# Side-chain edits in a minibinder against Pandoraea FliS

The target is the flagellar protein FliS from Pandoraea: MTYQQYRASDLDARIAGATPLQLMLILLDGLLDELMRARAHIEHARHEARLRSVTKCLNLLNGLASHVDAADGPGVTQPLAKVYDFCMRAVAQASVEADVTKLDEVTTVIAQLAEGWRSLEALRG

The starting binder has 94 residues: DDLQKRLLDNPQFRKMMEKRIVDKLKELGENGMSDEQQMLLRMAVRNYLKAMAEAAKESPEIAKDLANFKAKLREVVKEYGAKSGRLDWVLKEL

Predicted complex (target, then binder):
């Protein structure tokens, strides 16, 4: 049974119990959703909504970067931190320029990362 | 409905975000940063403080954590920004 109240309660439980990988996937999925919203707001010139969506994108990207920083990461996670920093710049520039091209680039990168991490999660299960 | 609001209910998420902000501010104060990096850091600090302030309205735990984080930021500005003034803008966000 999936009602909106049930979905919201399920998300709260998932966040509270999330492993580091699960939290990262939650962040990536949330970022993809918000990138879609930001894109639509730029296209329809909804400036207040655009600023709200871009703010959420940047917060989610900082969350992703914080997750990488917290890993006792050998060399595997350092390139990922640079990817997230690049994405933050691209999102900010897309908002200032009202240009969806950089948002689409970020969306592609984030979608590829989410797909890759889901594959790794499935192997661990 | 807001993923950011729900993430802030997770104390581990708050700790990670706050540590990143503190570490980046220390780096800015000690070493400086490019204008672009500073802009992104200012946005990160402003956005986090704003989101926490909104969440604090419904959560005494978050309100306490926010107060502690603001006090920590004042300490960082004093310790790492006193010579250069590079962190003075942080006080305006508090």
């Amino acid at each position: 049974m999936t009602y909106q109240q049930y979905r919201a309660s399920d998300l709260d439980a998932r966040i509270a119990g999330a492993t580091p990988l699960q939290l990262m996937l939650i962040l990536l999925d949330g970022l993809l959703d918000e990138l879609m919203r930001a894109r639509a707001h730029i296209e329809h010139a909804r400036h207040e909504a655009r600023l709200r969506s871009v703010t959420k994108c940047l917060n989610l990207l900082n969350g992703l970067a914080s997750h990488v920083d917290a890993a006792d990461g050998p060399g595997v996670t350092q390139p990922l931190a640079k990817v997230y920093d690049f994405c933050m710049r691209a999102v900010a520039q897309a908002s200032v320029e009202a240009d969806v091209t950089k948002l689409d680039e970020v969306t592609t990168v984030i979608a590829q990362l989410a797909e890759g991490w889901r594959s790794l999660e499935a192997l661990r299960g | 409905d807001d993923l950011q609001k729900r993430l802030l209910d997770n104390p581990q998420f708050r700790k990670m975000m706050e540590k990143r902000i503190v570490d980046k501010l220390k780096e800015l104060g000690e070493n400086g940063m490019s204008d672009e990096q500073q802009m992104l850091l200012r946005m990160a600090v402003r956005n986090y403080l704003k989101a926490m302030a909104e969440a604090a309205k419904e959560s005494p735990e978050i309100a306490k954590d926010l107060a502690n984080f603001k006090a920590k930021l004042r300490e960082v500005v004093k310790e790492y920004g006193a010579k250069s003034g590079r962190l003075d803008w942080v006080l305006k966000e508090l």

The site is a helical surface of FliS, met by three binder helices. Helix 1 covers the target's hydrophobic Leu11, Ile15 and Leu60 and reaches Asn59. Helix 2 follows a more polar stretch of the target, including Asn62, Ser66 and Asp69, while helix 3 lies against target Leu58, Met88 and Arg89.

All structures and binding outcomes here are computed, not measured. Each edit is made on the baseline, meaning the best binder so far.

## Design 1: Leu3Phe

When Leu3Phe is introduced into the starting binder, predicted binding declines. Leu3, in helix 1, rests against target Leu60, whereas the phenylalanine cannot be placed reliably. The ring may be too bulky for this spot, and leucine stays.

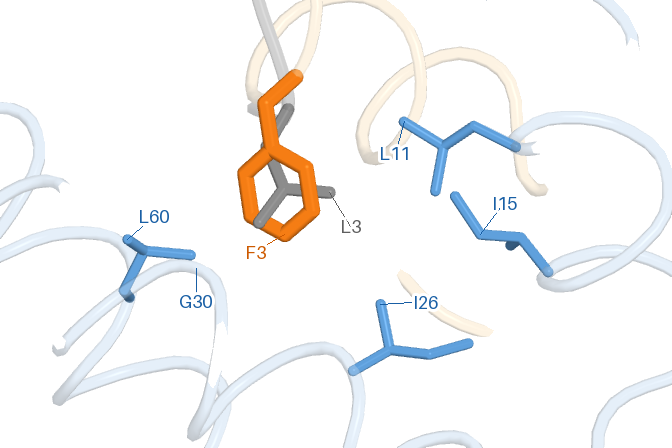
Leu3Phe, with the old side chain in gray, the new one in orange, and target residues including Leu11, Ile26 and Leu60 in blue. The close-ups each come from a single predicted structure, whose polar contacts are dashed; some don't hold up in repeat predictions, and the text doesn't count them.

## Design 2: Gln4Tyr

Predicted affinity after Gln4Tyr is greatly improved. In helix 1, glutamine both hydrogen-bonds to and lies against target Asn59. Tyrosine keeps only the packing, perhaps offering the flat amide a broader surface.

Elsewhere, binder Phe13 gains contact with target Leu27, binder Leu40 reaches target Leu58, and binder Lys24 forms a salt bridge with target Asp85. Binder Asn10 and Asn47 stop packing against target Ile15 and Thr55, respectively. The benefit may therefore come partly from the whole interface settling differently. This design becomes the baseline.

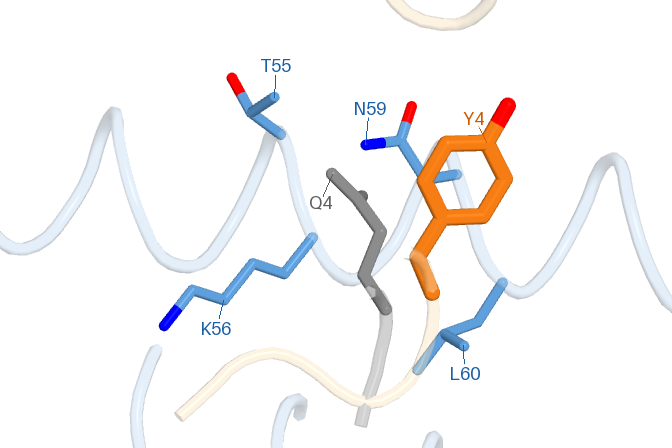
Gln4Tyr beside target Thr55, Lys56, Asn59 and Leu60.

## Design 3: Arg20Glu

The Arg20Glu variant is expected to bind far less tightly than the baseline. From helix 2, Arg20 forms salt bridges with target Asp69 and Asp85, hydrogen-bonds to Asn62, and lies along Ala65 and Ser66. Glutamate retains only the Ser66 contact and probably repels the aspartates. Binder Lys24 also loses its salt bridge, and binder Met16 leaves target Ala70, although binder Phe13 picks up target His67.

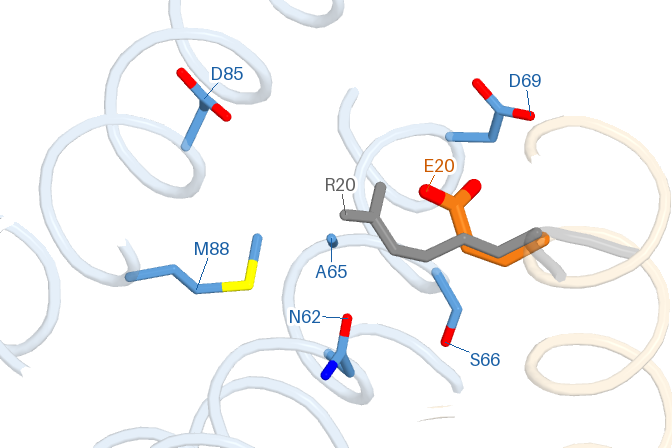
Arg20Glu with target Asn62, Ser66, Asp69 and Asp85.

## Design 4: Asp1Glu

With Asp1Glu in the baseline, modelled binding weakens. At the binder's N-terminal tip, either residue only grazes target Lys56. The charge is the same, and the contacts do not explain the loss.

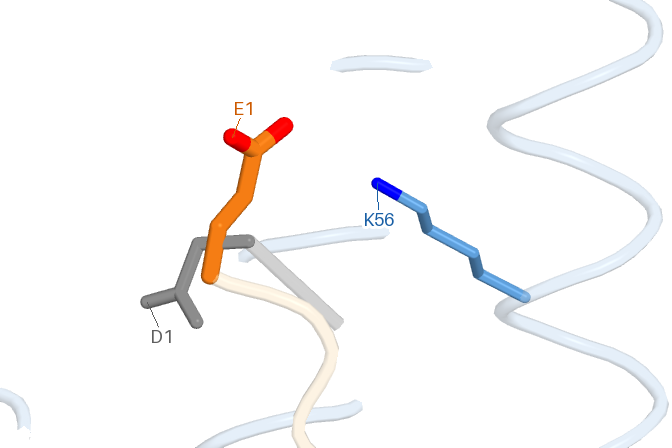
Asp1Glu near target Lys56.

## Design 5: Arg20Ser

Computed affinity after Arg20Ser is essentially unchanged. Serine gives up arginine's salt bridges but stays against target Ser66 and hydrogen-bonds to both Ser66 and Asp69. These new bonds may compensate, even though binder Lys24, Glu36 and Leu40 lose their respective links to target Asp85, Gln93 and Leu58. With no gain, the baseline keeps arginine.

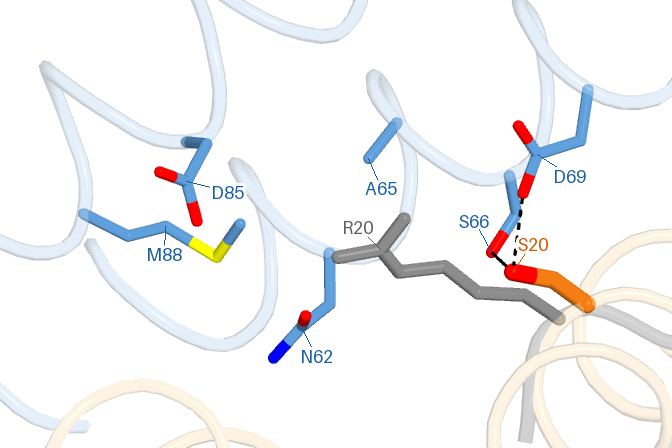
Arg20Ser with target Asn62, Ser66, Asp69 and Asp85.

## Design 6: Leu3Phe

The Leu3Phe variant, now made alongside Tyr4, is predicted to bind much more weakly than the baseline. Here Leu3 nestles against target Ile26 as well as Leu60, and phenylalanine again has no dependable placement. A rigid ring seems to suit this hydrophobic patch poorly in either background.

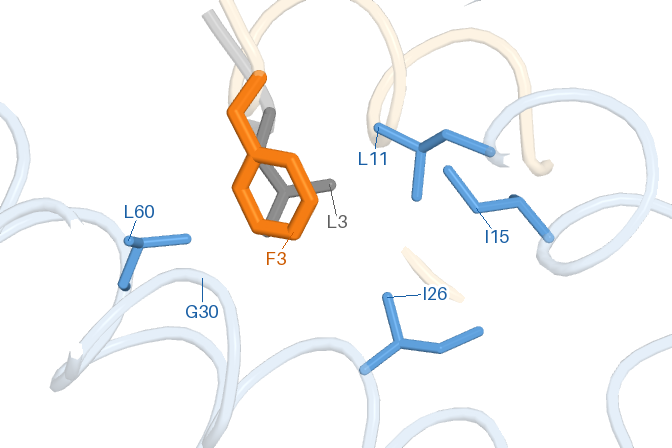
Leu3Phe among target Leu11, Ile15, Ile26, Gly30 and Leu60.

## Design 7: Gln37Glu

When Gln37Glu goes into the baseline, predicted binding holds steady. Neither side chain makes a lasting contact with FliS from this helix 3 position, so the added charge apparently finds no partner. Glutamine stays.

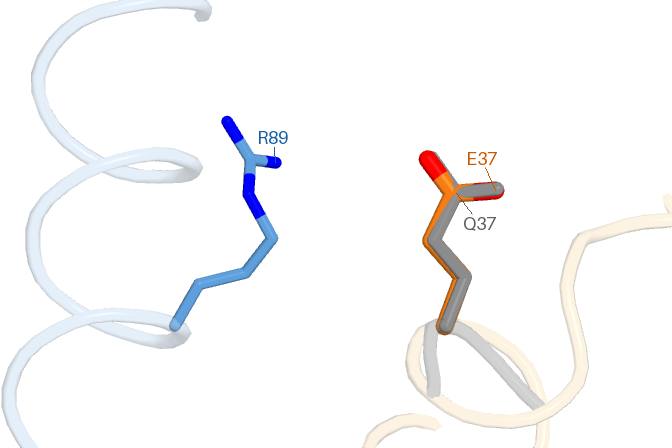
Gln37Glu near target Arg89.

## Design 8: Met17Asn

Modelled affinity after Met17Asn is sharply reduced. Met17, in helix 2, presses against target Asn62, while the shorter asparagine only brushes Asn62, Gly63 and Ser66. Even a polar surface needs close packing, and asparagine seems to give that up without gaining a hydrogen bond.

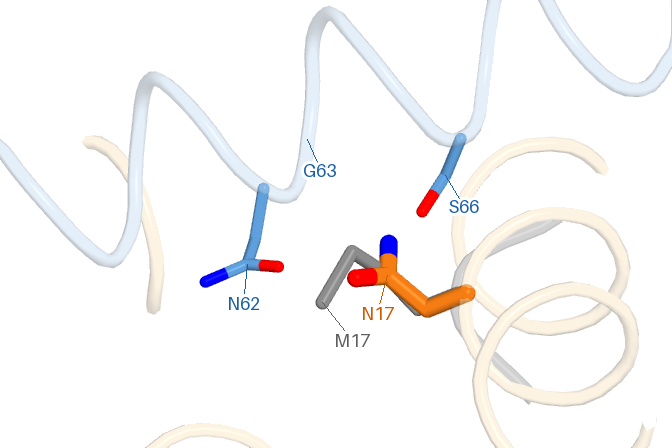
Met17Asn facing target Asn62, Gly63 and Ser66.

## Design 9: Ala44Leu

The Ala44Leu variant is expected to bind about as well as the baseline. Alanine in helix 3 hardly reaches target Asn62, and leucine closes the gap. The extra packing may be offset by the cost of covering a polar amide. The edit is not carried forward.

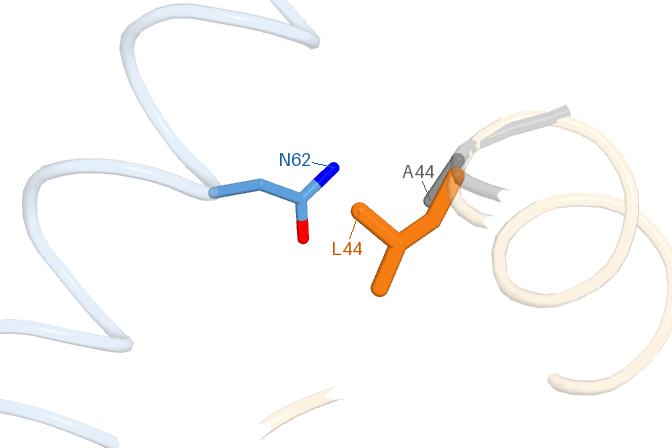
Ala44Leu beside target Asn62.

## Design 10: Tyr4Ile

Introducing Tyr4Ile makes predicted binding fall steeply. Isoleucine keeps tyrosine's contact with target Asn59 and adds Leu60, so the contacts alone do not account for the drop. Shape may matter, since a compact, branched side chain cannot reproduce the face of a ring.

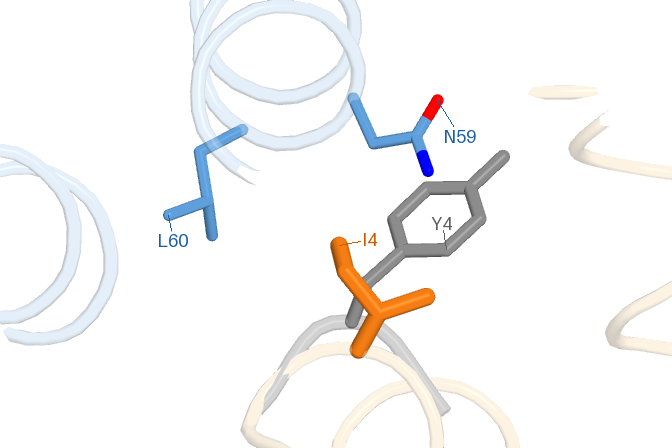
Tyr4Ile against target Asn59 and Leu60.

## Design 11: Arg20Thr

Computed affinity after Arg20Thr is much lower. Threonine touches and hydrogen-bonds to target Ser66, but drops arginine's other partners. The losses elsewhere match those seen with serine, which points to target Asp69 as a likely difference: arginine and serine both engage it, while threonine and glutamate do not.

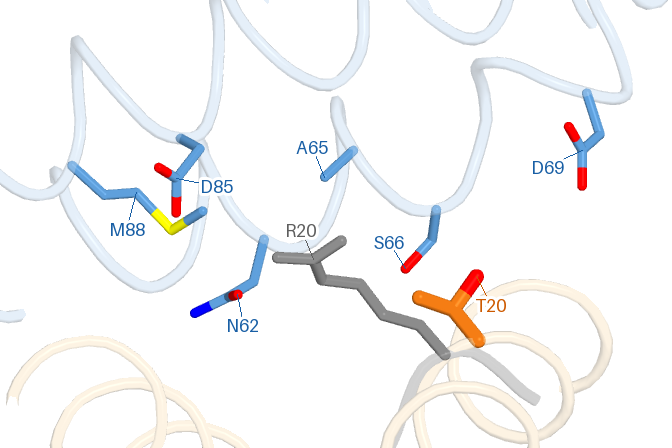
Arg20Thr with target Asn62, Ser66, Asp69 and Asp85.

## Design 12: Leu3Ile

The Leu3Ile variant is predicted to bind less tightly than the baseline. Isoleucine still meets target Leu60 but loses Ile26. The two side chains are equal in size and similarly hydrophobic, so moving the branch closer to the backbone probably spoils the fit.

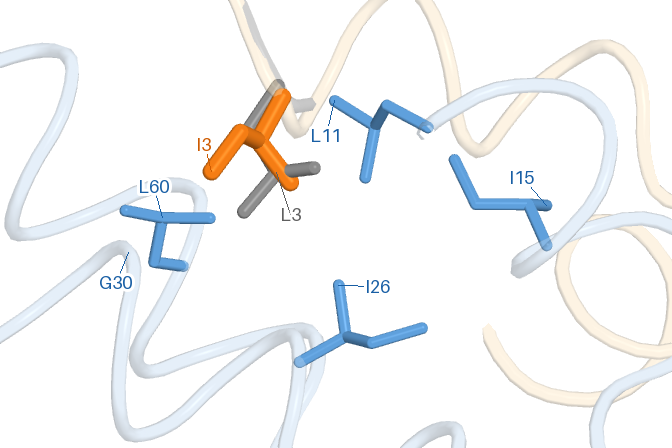
Leu3Ile among target Leu11, Ile15, Ile26, Gly30 and Leu60.

## Design 13: Asp1Gly

When Asp1Gly is introduced, modelled binding declines. Aspartate's faint contact with target Lys56 disappears. Lost charge cannot be the whole story, because glutamate also fares worse. Aspartate often caps the start of a helix and might do so here, though the contacts do not establish it.

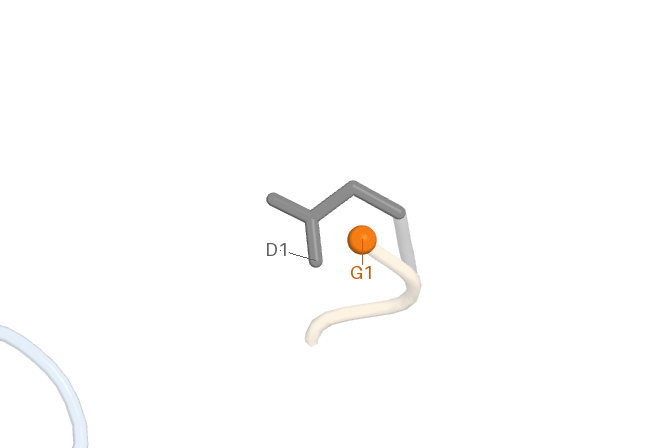
Asp1Gly, with no target residue close enough to be drawn.

## Design 14: Ala44Tyr

Predicted affinity after Ala44Tyr is greatly reduced. Where alanine only skims target Asn62, tyrosine lies against it and hydrogen-bonds to target Ser66. These added contacts do not explain a loss. Since leucine is tolerated, the larger ring may exceed the room available.

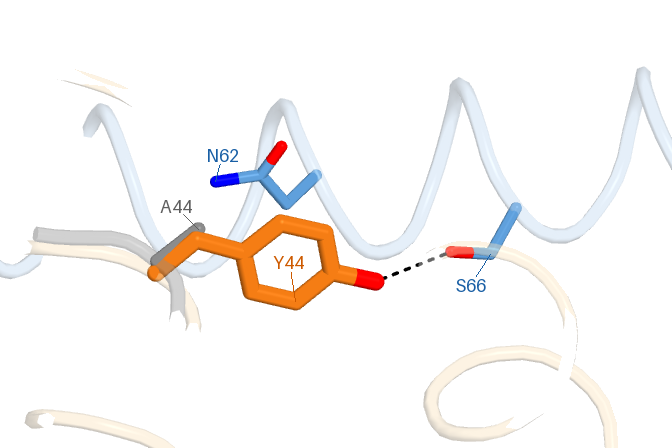
Ala44Tyr beside target Asn62 and Ser66.

## Design 15: Asn47Thr

The Asn47Thr variant is expected to bind far more weakly than the baseline. Asn47, in helix 3, hydrogen-bonds to target Asn59, whereas threonine merely rests against it. Its hydroxyl sits closer to the backbone and probably lacks the reach or angle to replace the amide.

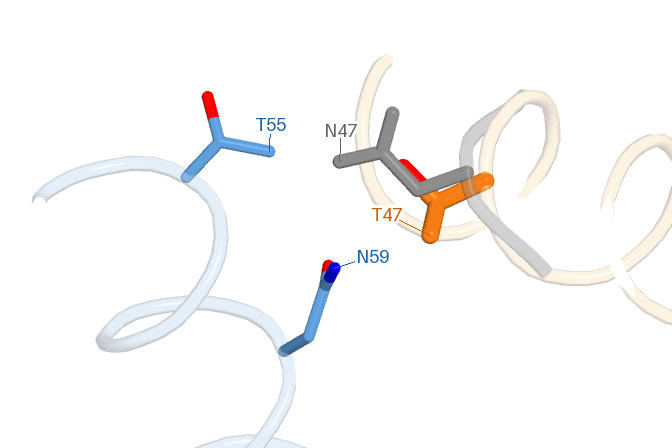
Asn47Thr with target Thr55 and Asn59.

## Design 16: Lys24Tyr

With Lys24Tyr in the baseline, computed binding drops sharply. The salt bridge from helix 2 to target Asp85 gives way to glancing contacts with Asp69 and Asp85. Binder Glu36 also loses its bond to target Gln93, and binder Leu40 leaves target Leu58 and Met88.

Arg20Ser loses the same salt bridge at no net cost, so the ring's bulk or the additional loss at target Met88 may contribute here.

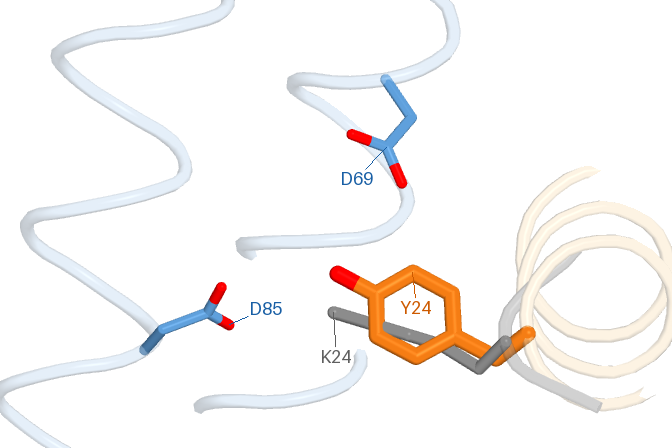
Lys24Tyr near target Asp69 and Asp85.

## Design 17: Gln37Gly

Modelled affinity after Gln37Gly is about the same. Like glutamine, glycine has no persistent contact with FliS, which suggests that the glutamine side chain adds little to the interface. The baseline is retained.

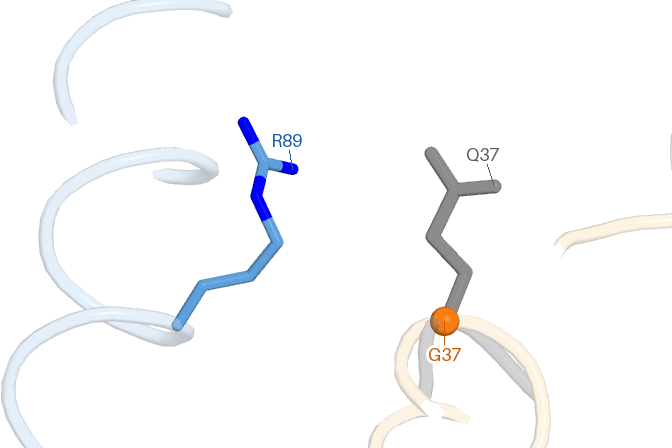
Gln37Gly near target Arg89.

## Design 18: Tyr4Arg

The Tyr4Arg variant is predicted to bind much less tightly than the baseline. Tyrosine sits against target Asn59, but arginine's position is too uncertain to assign contacts. Repulsion from target Lys56 is possible, though loss of the ring would also fit the results for glutamine and isoleucine.

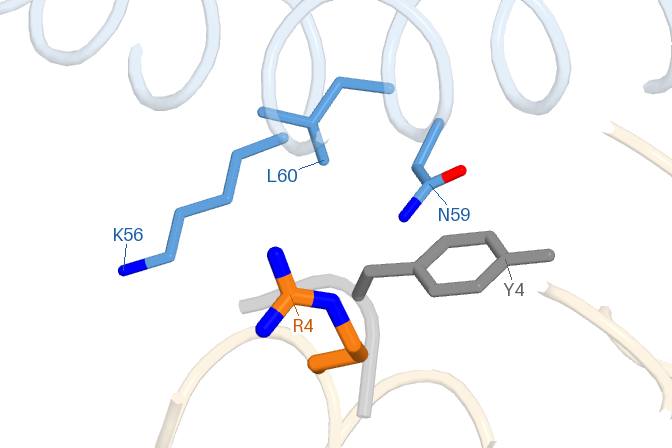
Tyr4Arg laid onto the earlier design's pose, with target Lys56, Asn59 and Leu60.

## Design 19: Gln37Asp

When Gln37Asp is introduced into the baseline, predicted binding improves. Glutamine has no stable partner, while aspartate forms a salt bridge with target Arg89. Glutamate carries the same charge without making that bridge, so the shorter side chain probably holds its carboxylate in a more suitable place. The edit is kept.

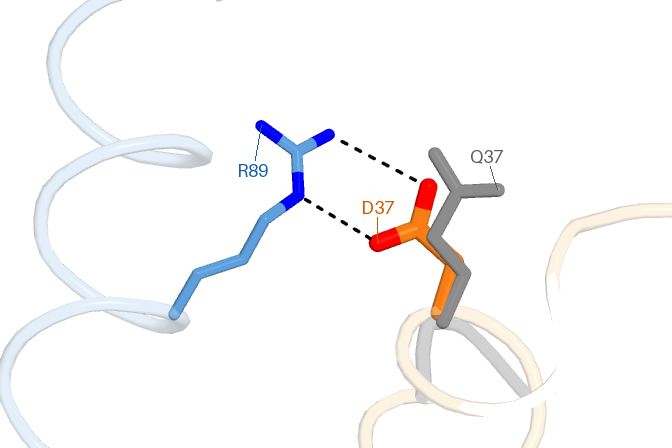
Gln37Asp beside target Arg89.

## The resulting binder

The best design overall is Gln4Tyr/Gln37Asp: DDLYKRLLDNPQFRKMMEKRIVDKLKELGENGMSDEDQMLLRMAVRNYLKAMAEAAKESPEIAKDLANFKAKLREVVKEYGAKSGRLDWVLKEL

It is predicted to bind far better than the starting binder, and its interface is modelled with confidence.

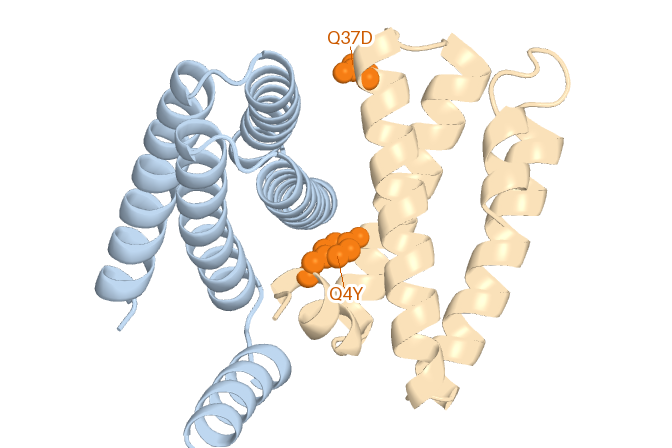
The whole final complex, with FliS in pale blue, the binder in pale orange, and the Gln4Tyr/Gln37Asp side chains as orange spheres.

## What FliS wants from a binder

On binder helix 1, the predictions favor leucine at position 3, fitted against target Leu11, Ile26 and Leu60, and tyrosine at position 4 over target Asn59. Binder Arg6 and Leu7 add a salt bridge and hydrophobic packing, respectively, though neither is tested by an edit. Aspartate is preferred at position 1 for reasons that remain unclear.

On helix 2, they favor methionine's long side chain at position 17 against target Asn62, and partners for the target's acidic patch. That means arginine or serine at position 20 to engage target Asp69, and lysine at position 24 facing target Asp85.

On helix 3, they favor aspartate at position 37 for target Arg89 and asparagine at position 47 for a hydrogen bond to target Asn59. The unedited binder Leu40 supplies packing against target Leu58, Met88 and Arg89, and position 44 accepts alanine or leucine.

The predictions argue against aromatic rings at binder positions 3, 24 and 44, glutamate at 20, a short polar residue at 17, and giving up the ring at 4. They also call for care with beta-branched substitutes, since isoleucine at 3 or 4 and threonine at 20 or 47 all lower the computed affinity.